The target is amidophosphoribosyltransferase from Abyssibacter, possibly a single domain of it.

Target sequence: MPAFDRVLAPLLYAPPVSTAIQALKFRQDISAGRRLADWLHRTLPDIGSPDLAIPVPLHAARTRERGFNQALEIARPLCRRRGWTLVPDGVRRVRSTAAQTRLDAAARRRNLRNAFALNQTVEGARVFVIDDVVTTGATTSSLAHALHQAGAADVVVIAAARTPHADSDQNANSSTTASK

Starting minibinder sequence: MRRIFSLLEIAFLSRDGNIVTYRGRIVDNSGRRHAVRVPVRLEDTSIENVWAEIIRTADERFN

A model of the two together, with the target as the first chain:
């Protein structure tokens, strides 16, 4: 079966959408998450309802003050509006150790292909995966693959927008802010 | 002036053996919306590969 049935990124990455995404990412502005969810709710075509919706989990590396999941802060109001069952911790990222990574190249390749572990049974389920942005789609493809391997019947990916820019804008902004 | 496309949606349409057909809905930098259909091999249906095929097809058709 194909890796996914549908990917939607219906909002253009430009103001006011890009401004809301940045406020959510850099200022943890929950009201921006609600605005993005409202725009998604109004813009998404009829895609039916899932058996469960899952936000893309945080990257394994977290700062002390970053328990904040942007995908979840969009998913929560969106799922409420749509009547979708949200499982906030339905999937997590799997971490690897530096020592294991150094000593076992095969284990490293398996970790890259199997970057996610499920906390939820998905066999036969229609699953909606929610994220704030999609760049190359590599992360969401890996998650969709993990869901299908666990027996999901259908995987639909929903992001607010697609952006060609990875986290480099975040690093540049952090560097500029720190120097001033 | 070369059109630049943003991808709004990818949707599975059909499968015939090892060939999967997707539809991409796109918008160009003047705000015009287009749709393209792309065949991809079943083993190459990552979002990244399908996305790339849609953009390449759109470039060929509209530029």
């Amino acid at each position: 079966m194909p890796a996914f049935d549908r990917v939607l990124a219906p909002l253009l990455y430009a103001p006011p959408v890009s401004t809301a995404i940045q406020a959510l990412k850099f200022r943890q502005d929950i009201s921006a998450g609600r605005r993005l969810a409202d725009w998604l709710h109004r813009t998404l075509p009829d895609i039916g309802s899932p058996d469960l919706a899952i936000p893309v989990p945080l990257h394994a590396a977290r700062t002390r003050e970053r328990g904040f999941n942007q995908a979840l802060e969009i998913a929560r109001p969106l799922c409420r509006r749509r009547g979708w069952t949200l499982v906030p911790d339905g999937v997590r990222r799997v971490r690897s150790t530096a020592a294991q990574t150094r000593l076992d190249a095969a284990a490293r390749r398996r970790n890259l292909r199997n970057a996610f572990a499920l906390n939820q049974t998905v066999e036969g389920a229609r699953v909606f995966v929610i994220d704030d942005v999609v760049t190359t789609g590599a992360t969401t493809s890996s998650l969709a693959h993990a869901l299908h391997q666990a027996g999901a019947a259908d995987v639909v990916v929903i992001a607010a927008a697609r952006t060609p820019h990875a986290d480099s804008d975040q690093n540049a902004n952090s560097s500029t802010t720190a120097s001033k | 002036m070369r059109r630049i496309f943003s991808l709004l949606e990818i949707a599975f349409l059909s499968r015939d053996g090892n060939i999967v057909t997707y539809r991409g809905r796109i918008v160009d930098n003047s705000g015009r919306r287009h749709a393209v259909r792309v065949p991809v091999r079943l083993e190459d249906t990552s979002i990244e590969n399908v996305w790339a095929e849609i953009i390449r097809t759109a470039d060929e058709r509209f530029n």

All structures and changes in binding described here come from computation, not from measurement.

The first trial applies I10R + A11V to the starting design, which is the reference until a variant surpasses it. In the binder's first strand, Ile10 packs against target Phe4 and pairs its backbone with target Val7, while Ala11 touches target Arg6. The variant is predicted to bind far worse. It has no reliable docked position, so its contacts are unknown. Placing a charge against the nonpolar Phe4 is a plausible cause, though Val11 may contribute.

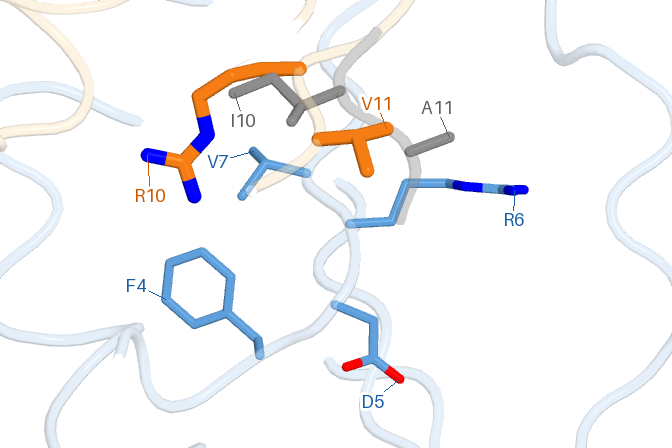
I10R + A11V near target Phe4, Asp5, Arg6 and Val7, with old side chains gray, new ones orange and target residues blue. In every panel, a dashed line is a polar contact in that particular model; the description keeps to bonds found in a majority of the models.

The next trial is E9R + Y22L. Binder Glu9 forms a salt bridge with target Arg6 and touches target Leu8. Tyr22, in the binder's second strand, packs against target Phe4 and hydrogen-bonds to its backbone. The pair is predicted to be strongly deleterious, and again the binder cannot be placed with confidence. Arg9 would turn an attraction to Arg6 into a repulsion, and leucine may be too short to replace the ring at position 22.

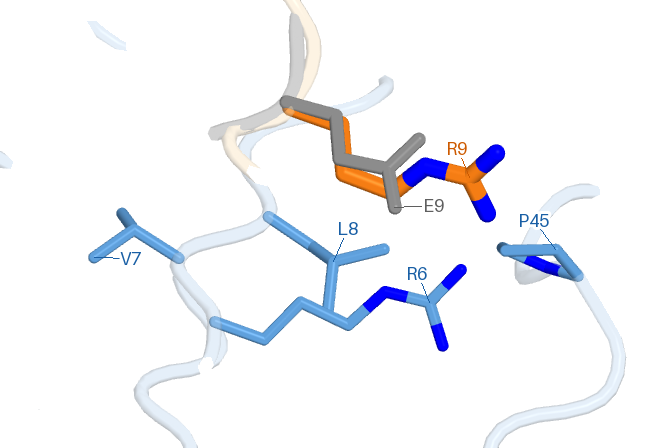
E9R near target Arg6, Val7 and Leu8, with the variant laid onto the earlier design's pose.

R15A + E48D alters binder Arg15, which only grazes target Met1, and Glu48, which lies in the binder's helix against target Thr136. This variant scores below the reference. Ala15 makes no lasting contact, while Asp48 still touches Thr136. Both side chains are shorter, but the contacts change too little to explain the decline.

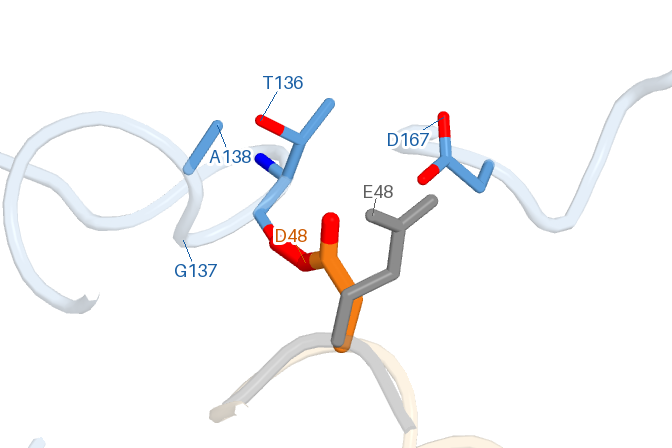
E48D near target Thr136, Gly137 and Ala138, with the old binder laid onto the new pose.

E9N + F12Y changes the binder's partner for target Arg6 along with Phe12, which packs against target Pro2 and Asp5 and pairs with the Asp5 backbone. Binding is predicted to be much worse. Tyr12 keeps the contacts of phenylalanine, and binder Ile47 gains packing with target Ser141, but the neutral Asn9 retains only the contact with target Leu8. The missing salt bridge is the most visible explanation, although a cost from tyrosine cannot be excluded.

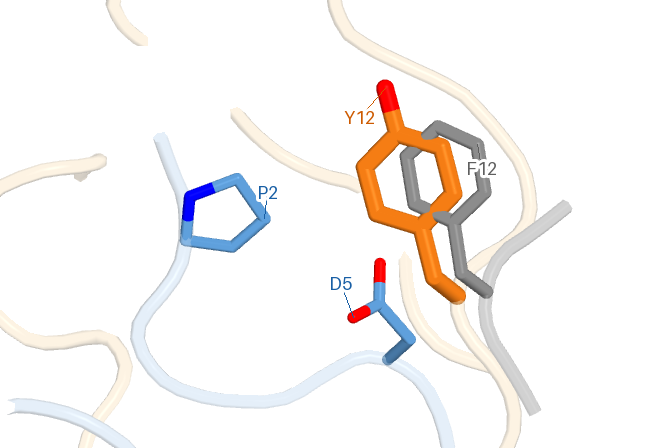
F12Y beside target Pro2 and Asp5.

In Y22F + V50I, both mutated binder residues touch target Phe4: Tyr22 through its ring and a hydrogen bond, and Val50 from the helix. The combination is predicted to be beneficial and becomes the reference. Phe22 gives up the hydrogen bond but packs against both Pro2 and Phe4, and Ile50 stays on Phe4. Binder Val20 also reaches Pro2, while Leu42 and Thr45 lose their packing there and Ile10 loses its packing on Phe4. This nonpolar patch may suit a plain ring better than a hydroxyl-bearing one, but the two mutations share the credit.

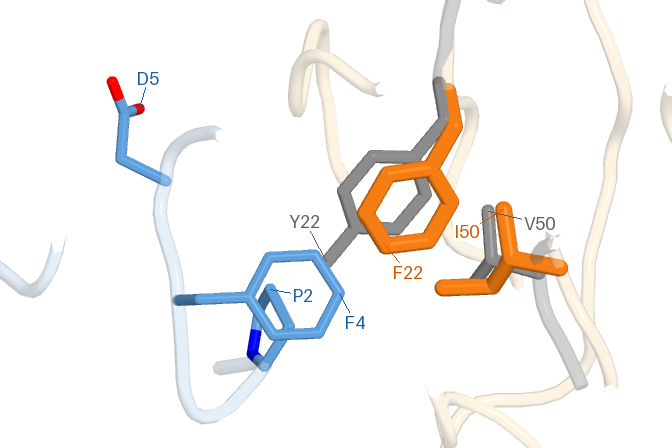
Y22F + V50I around target Pro2, Phe4 and Asp5.

A11T + V27K tests two lightly engaged binder residues. Ala11 brushes target Asp5 and Arg6, and Val27, in the second strand, brushes target Leu12. The variant is predicted to bind worse. Thr11 packs against Arg6, Lys27 has no persistent partner, and binder Arg23 no longer sits near the like charge of Arg6. These shifts do not clearly account for the result, though lysine is a poor match for a leucine neighbor.

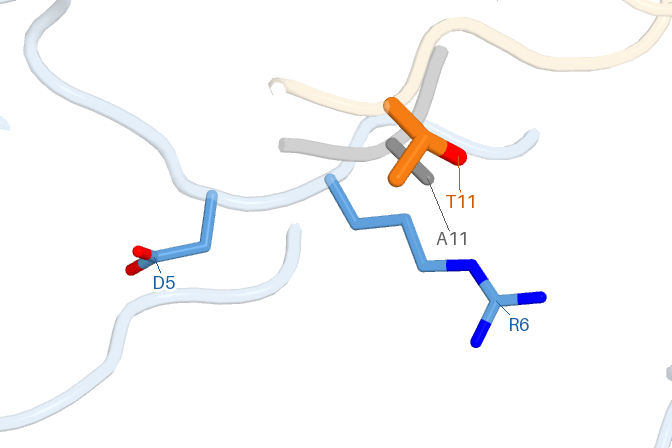
A11T beside target Asp5 and Arg6.

R15Q + W51L replaces binder Arg15, still at the fringe of target Met1, and the helix residue Trp51, which packs against target Val134 and Arg162. It scores above the reference, and both mutations are carried forward. Gln15 hydrogen-bonds to the Met1 backbone, and Leu51 keeps only the Arg162 contact. The binder shifts on the target, bringing Ile10 against target Val7 and taking Arg23 away from target Arg6. A smaller residue at position 51 may let the binder settle more closely, or the new hydrogen bond may supply the gain.

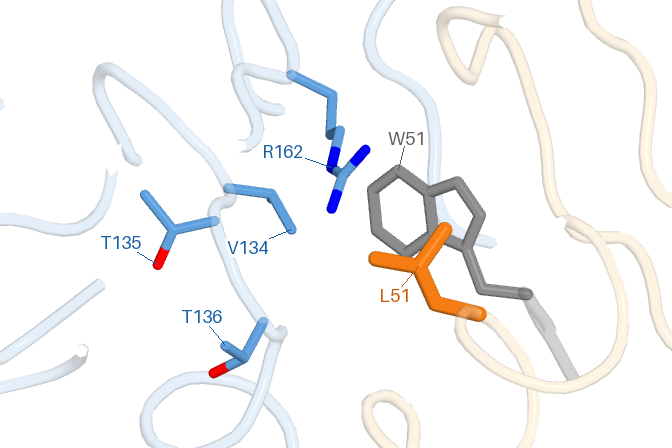
W51L near target Val134, Thr135, Thr136 and Arg162.

The following trial is L8Q + I47G. Binder Leu8 pairs its backbone with target Ala9 and packs against Pro10. Ile47, in the helix, nestles among target Phe4, Val7, Gly137, Thr140 and Ser141, and its backbone hydrogen-bonds to Ser141. The effect is predicted to be severely deleterious, and no dependable bound arrangement emerges. Glycine probably leaves the pocket empty and loosens the helix, while glutamine puts a polar group where leucine covered a proline.

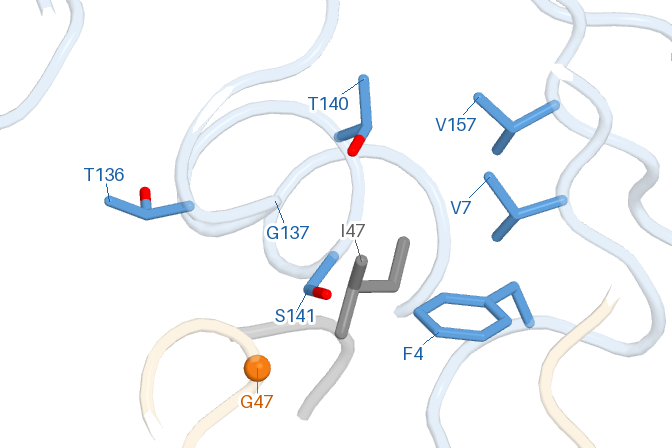
I47G among target Phe4, Val7, Gly137, Thr140 and Ser141.

L7F + L42F enlarges two binder leucines: Leu7, in the first strand against target Arg162, and Leu42, in a loop just within reach of target Met1 and Pro2. The variant falls far below the reference in the predictions. Phe7 packs against target Val7, Ala9 and Val134, and Phe42 against Met1. Meanwhile binder Leu8 trades target Pro10 for Arg162. The ring at position 7 may disturb the seating of the strand, so its added contacts need not mean a better fit.

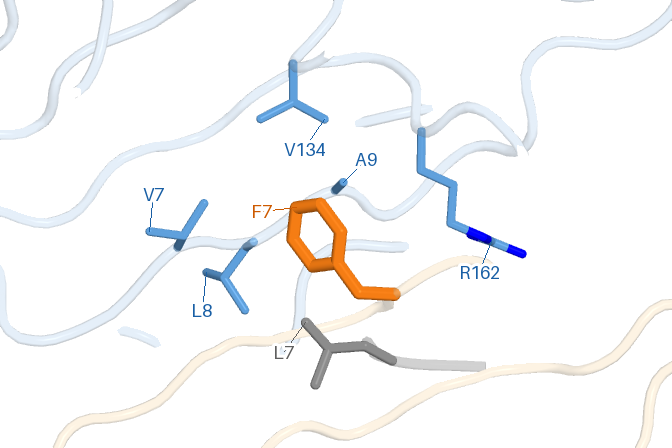
L7F near target Val7, Leu8, Ala9, Val134 and Arg162.

F12Y + I47T introduces hydroxyl groups at binder Phe12, on target Pro2 and Asp5, and at Ile47, in the pocket beside target Phe4 and Val7. Much weaker binding is predicted. Tyr12 again preserves the old contacts. Thr47 keeps the backbone hydrogen bond to Ser141 and adds a side-chain bond to it, but packs only against Gly137. The polar bond seems a poor exchange for nonpolar burial, though tyrosine has not been tested alone.

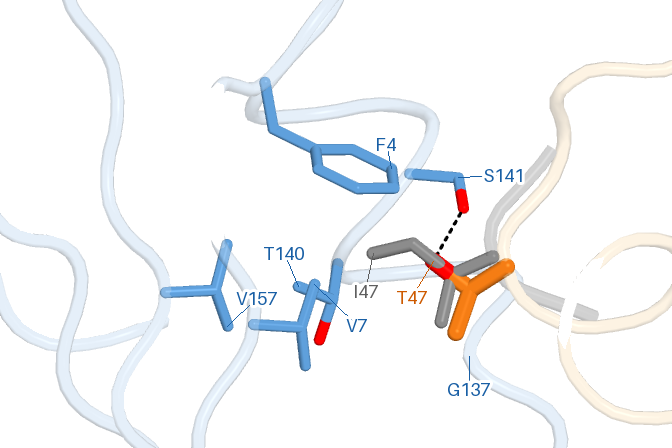
I47T near target Phe4, Val7, Gly137, Thr140 and Ser141.

F22L + L51F swaps the side chains of binder Phe22, which covers target Pro2 and Phe4, and Leu51, which rests on target Arg162. This exchange is predicted to be highly deleterious. Leu22 hardly reaches Phe4, and Phe51 leaves Arg162 and only skims Thr135. With packing lost at both sites, shape appears to matter as well as hydrophobicity.

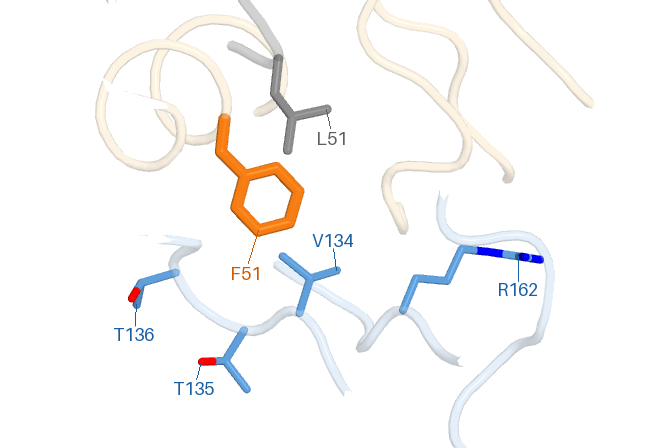
L51F near target Val134, Thr135, Thr136 and Arg162.

F5P + A11W acts on the binder's first strand, where Phe5 has no stable target contact and Ala11 lightly touches target Asp5 and Arg6. The variant scores well below the reference, by a wide margin. The binder moves, the Pro5 backbone hydrogen-bonds to target Arg162, and Trp11 packs against Arg6. Proline may distort the strand, or tryptophan may be too bulky beside the paired backbones.

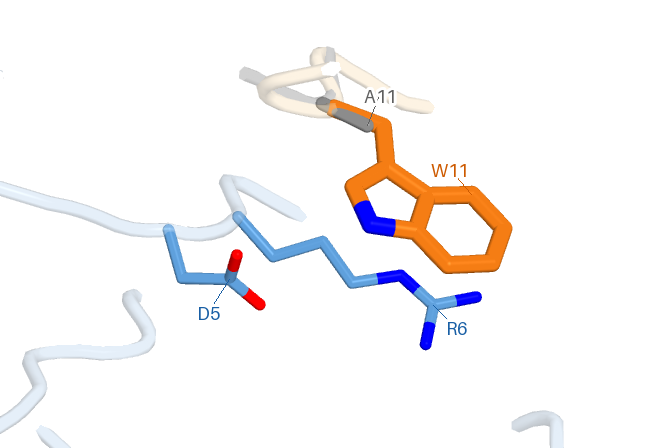
A11W beside target Asp5 and Arg6.

L7F + S46V again replaces binder Leu7, the neighbor of target Arg162, this time with a change at Ser46, a loop residue that grazes target Ser141. It is predicted to bind worse. Phe7 packs against target Val7, Ala9, Val134 and Arg162, and its backbone hydrogen-bonds to Arg162. Val46 packs against Ser141, but Ile47 stops doing so. Two setbacks with different partners suggest that phenylalanine fits position 7 poorly, despite its many neighbors.

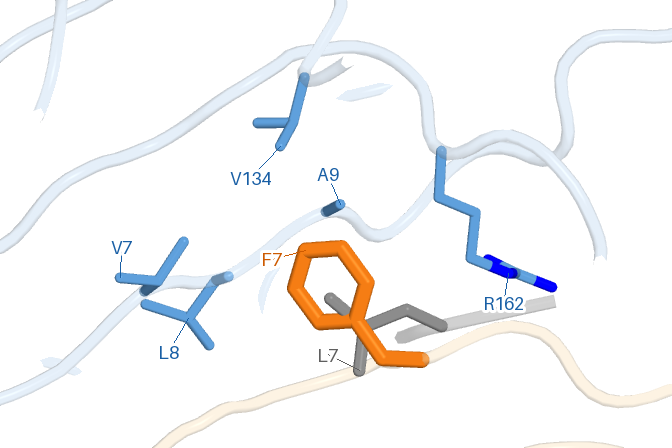
L7F among target Val7, Leu8, Ala9, Val134 and Arg162.

F12L + E48Y changes binder Phe12, on target Pro2 and Asp5, and Glu48, which in the reference touches target Thr136 and Ala138. The prediction is strongly deleterious. Leu12 retains the contacts of phenylalanine, and Tyr48 packs against Thr136 and forms a backbone hydrogen bond with it, but loses Ala138. Binder Leu42 gains Pro2, yet Gln15 loses its bond to Met1, and Phe22 and Ile47 lose packing on Phe4 and Ser141, respectively. Accommodating tyrosine may pull the binder away from these other sites.

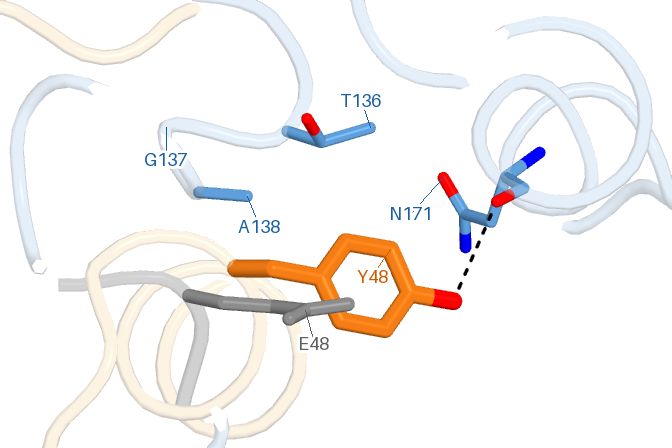
E48Y near target Thr136, Gly137 and Ala138.

F22Y + E48D restores the hydroxyl to binder Phe22, over target Pro2 and Phe4, and shortens Glu48, beside target Thr136 and Ala138. Binding is predicted to be far worse. Tyr22 makes only glancing contact and does not recover its original hydrogen bond, while Asp48 packs against Thr136 alone. Binder Leu8, Gln15 and Ile47 also lose their packing on Pro10, bond to Met1 and packing on Ser141, respectively. Together with earlier trials, this suggests a preference for phenylalanine at 22 and the longer acid at 48.

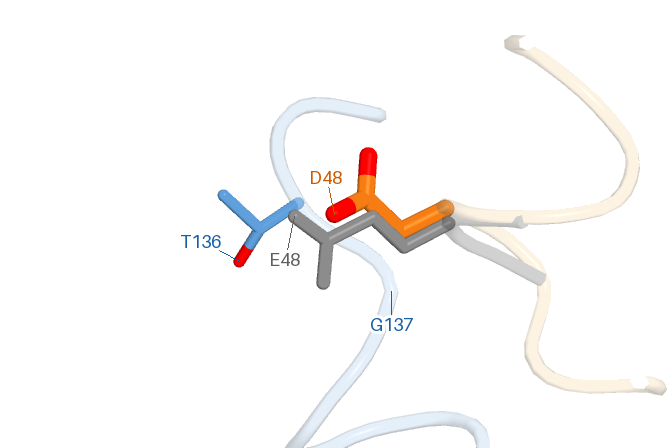
E48D near target Thr136 and Gly137, with the old binder laid onto the new pose.

F12R + I50V replaces binder Phe12, against target Pro2 and Asp5, and returns Ile50, on target Phe4, to valine. The variant is predicted to bind better and becomes the reference. Arg12 keeps the packing and backbone pairing and adds a salt bridge with Asp5, while Val50 still touches Phe4. Binder Leu42 regains Pro2, although Gln15 loses its bond to Met1 and Ile47 its packing on Gly137. The salt bridge, which phenylalanine, tyrosine and leucine cannot form, is the likeliest source of the gain, but it is not separated from I50V.

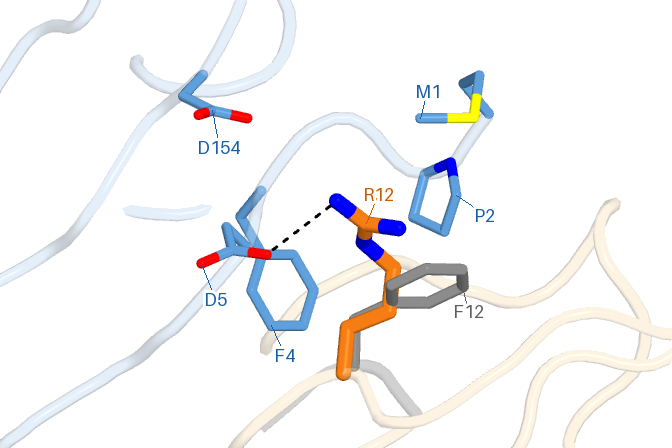
F12R near target Met1, Pro2, Phe4 and Asp5.

This design, F12R + R15Q + Y22F + W51L relative to the start, is the best overall. It is predicted to bind far better than the starting design, with a confidently modelled interface.

Final sequence: MRRIFSLLEIARLSQDGNIVTFRGRIVDNSGRRHAVRVPVRLEDTSIENVLAEIIRTADERFN

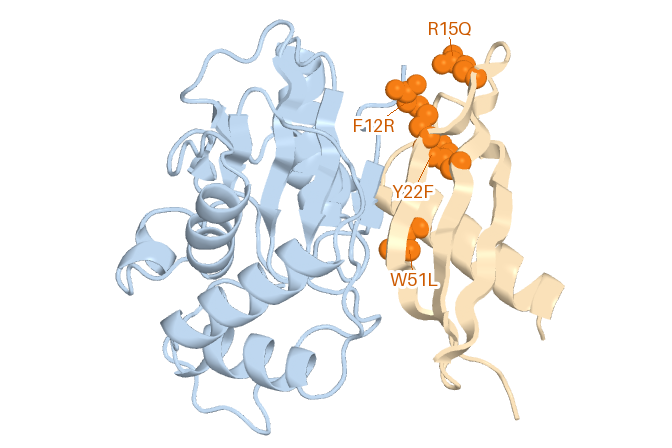
The final complex, with the target pale blue, the binder pale orange and side chains that differ from the start shown as orange spheres.

Because every trial combines mutations, the preferences at single positions are inferences. The predictions favor a binder strand that pairs with the target backbone, through binder Leu8 to Ala9, Ile10 to Val7 and Arg12 to Asp5. Along that strand they favor complementary charges, with Glu9 facing target Arg6 and Arg12 facing target Asp5, and leucines at binder positions 7 and 8 against target Arg162 and Pro10.

Around target Pro2 and Phe4, the predictions favor nonpolar cover from binder Ile10, Val20, Phe22, Leu42 and either valine or isoleucine at 50. In the helix, they favor Ile47 filling the pocket formed by target Phe4, Val7, Thr140 and Ser141, with Glu48 against Thr136 and Ala138 and a compact Leu51, which in the final model also rests on Thr136. They disfavor losing the acid at binder position 9, small or polar residues at 47, leucine at 22, aspartate or tyrosine at 48, phenylalanine at 7 or 51, and enlarging Ala11.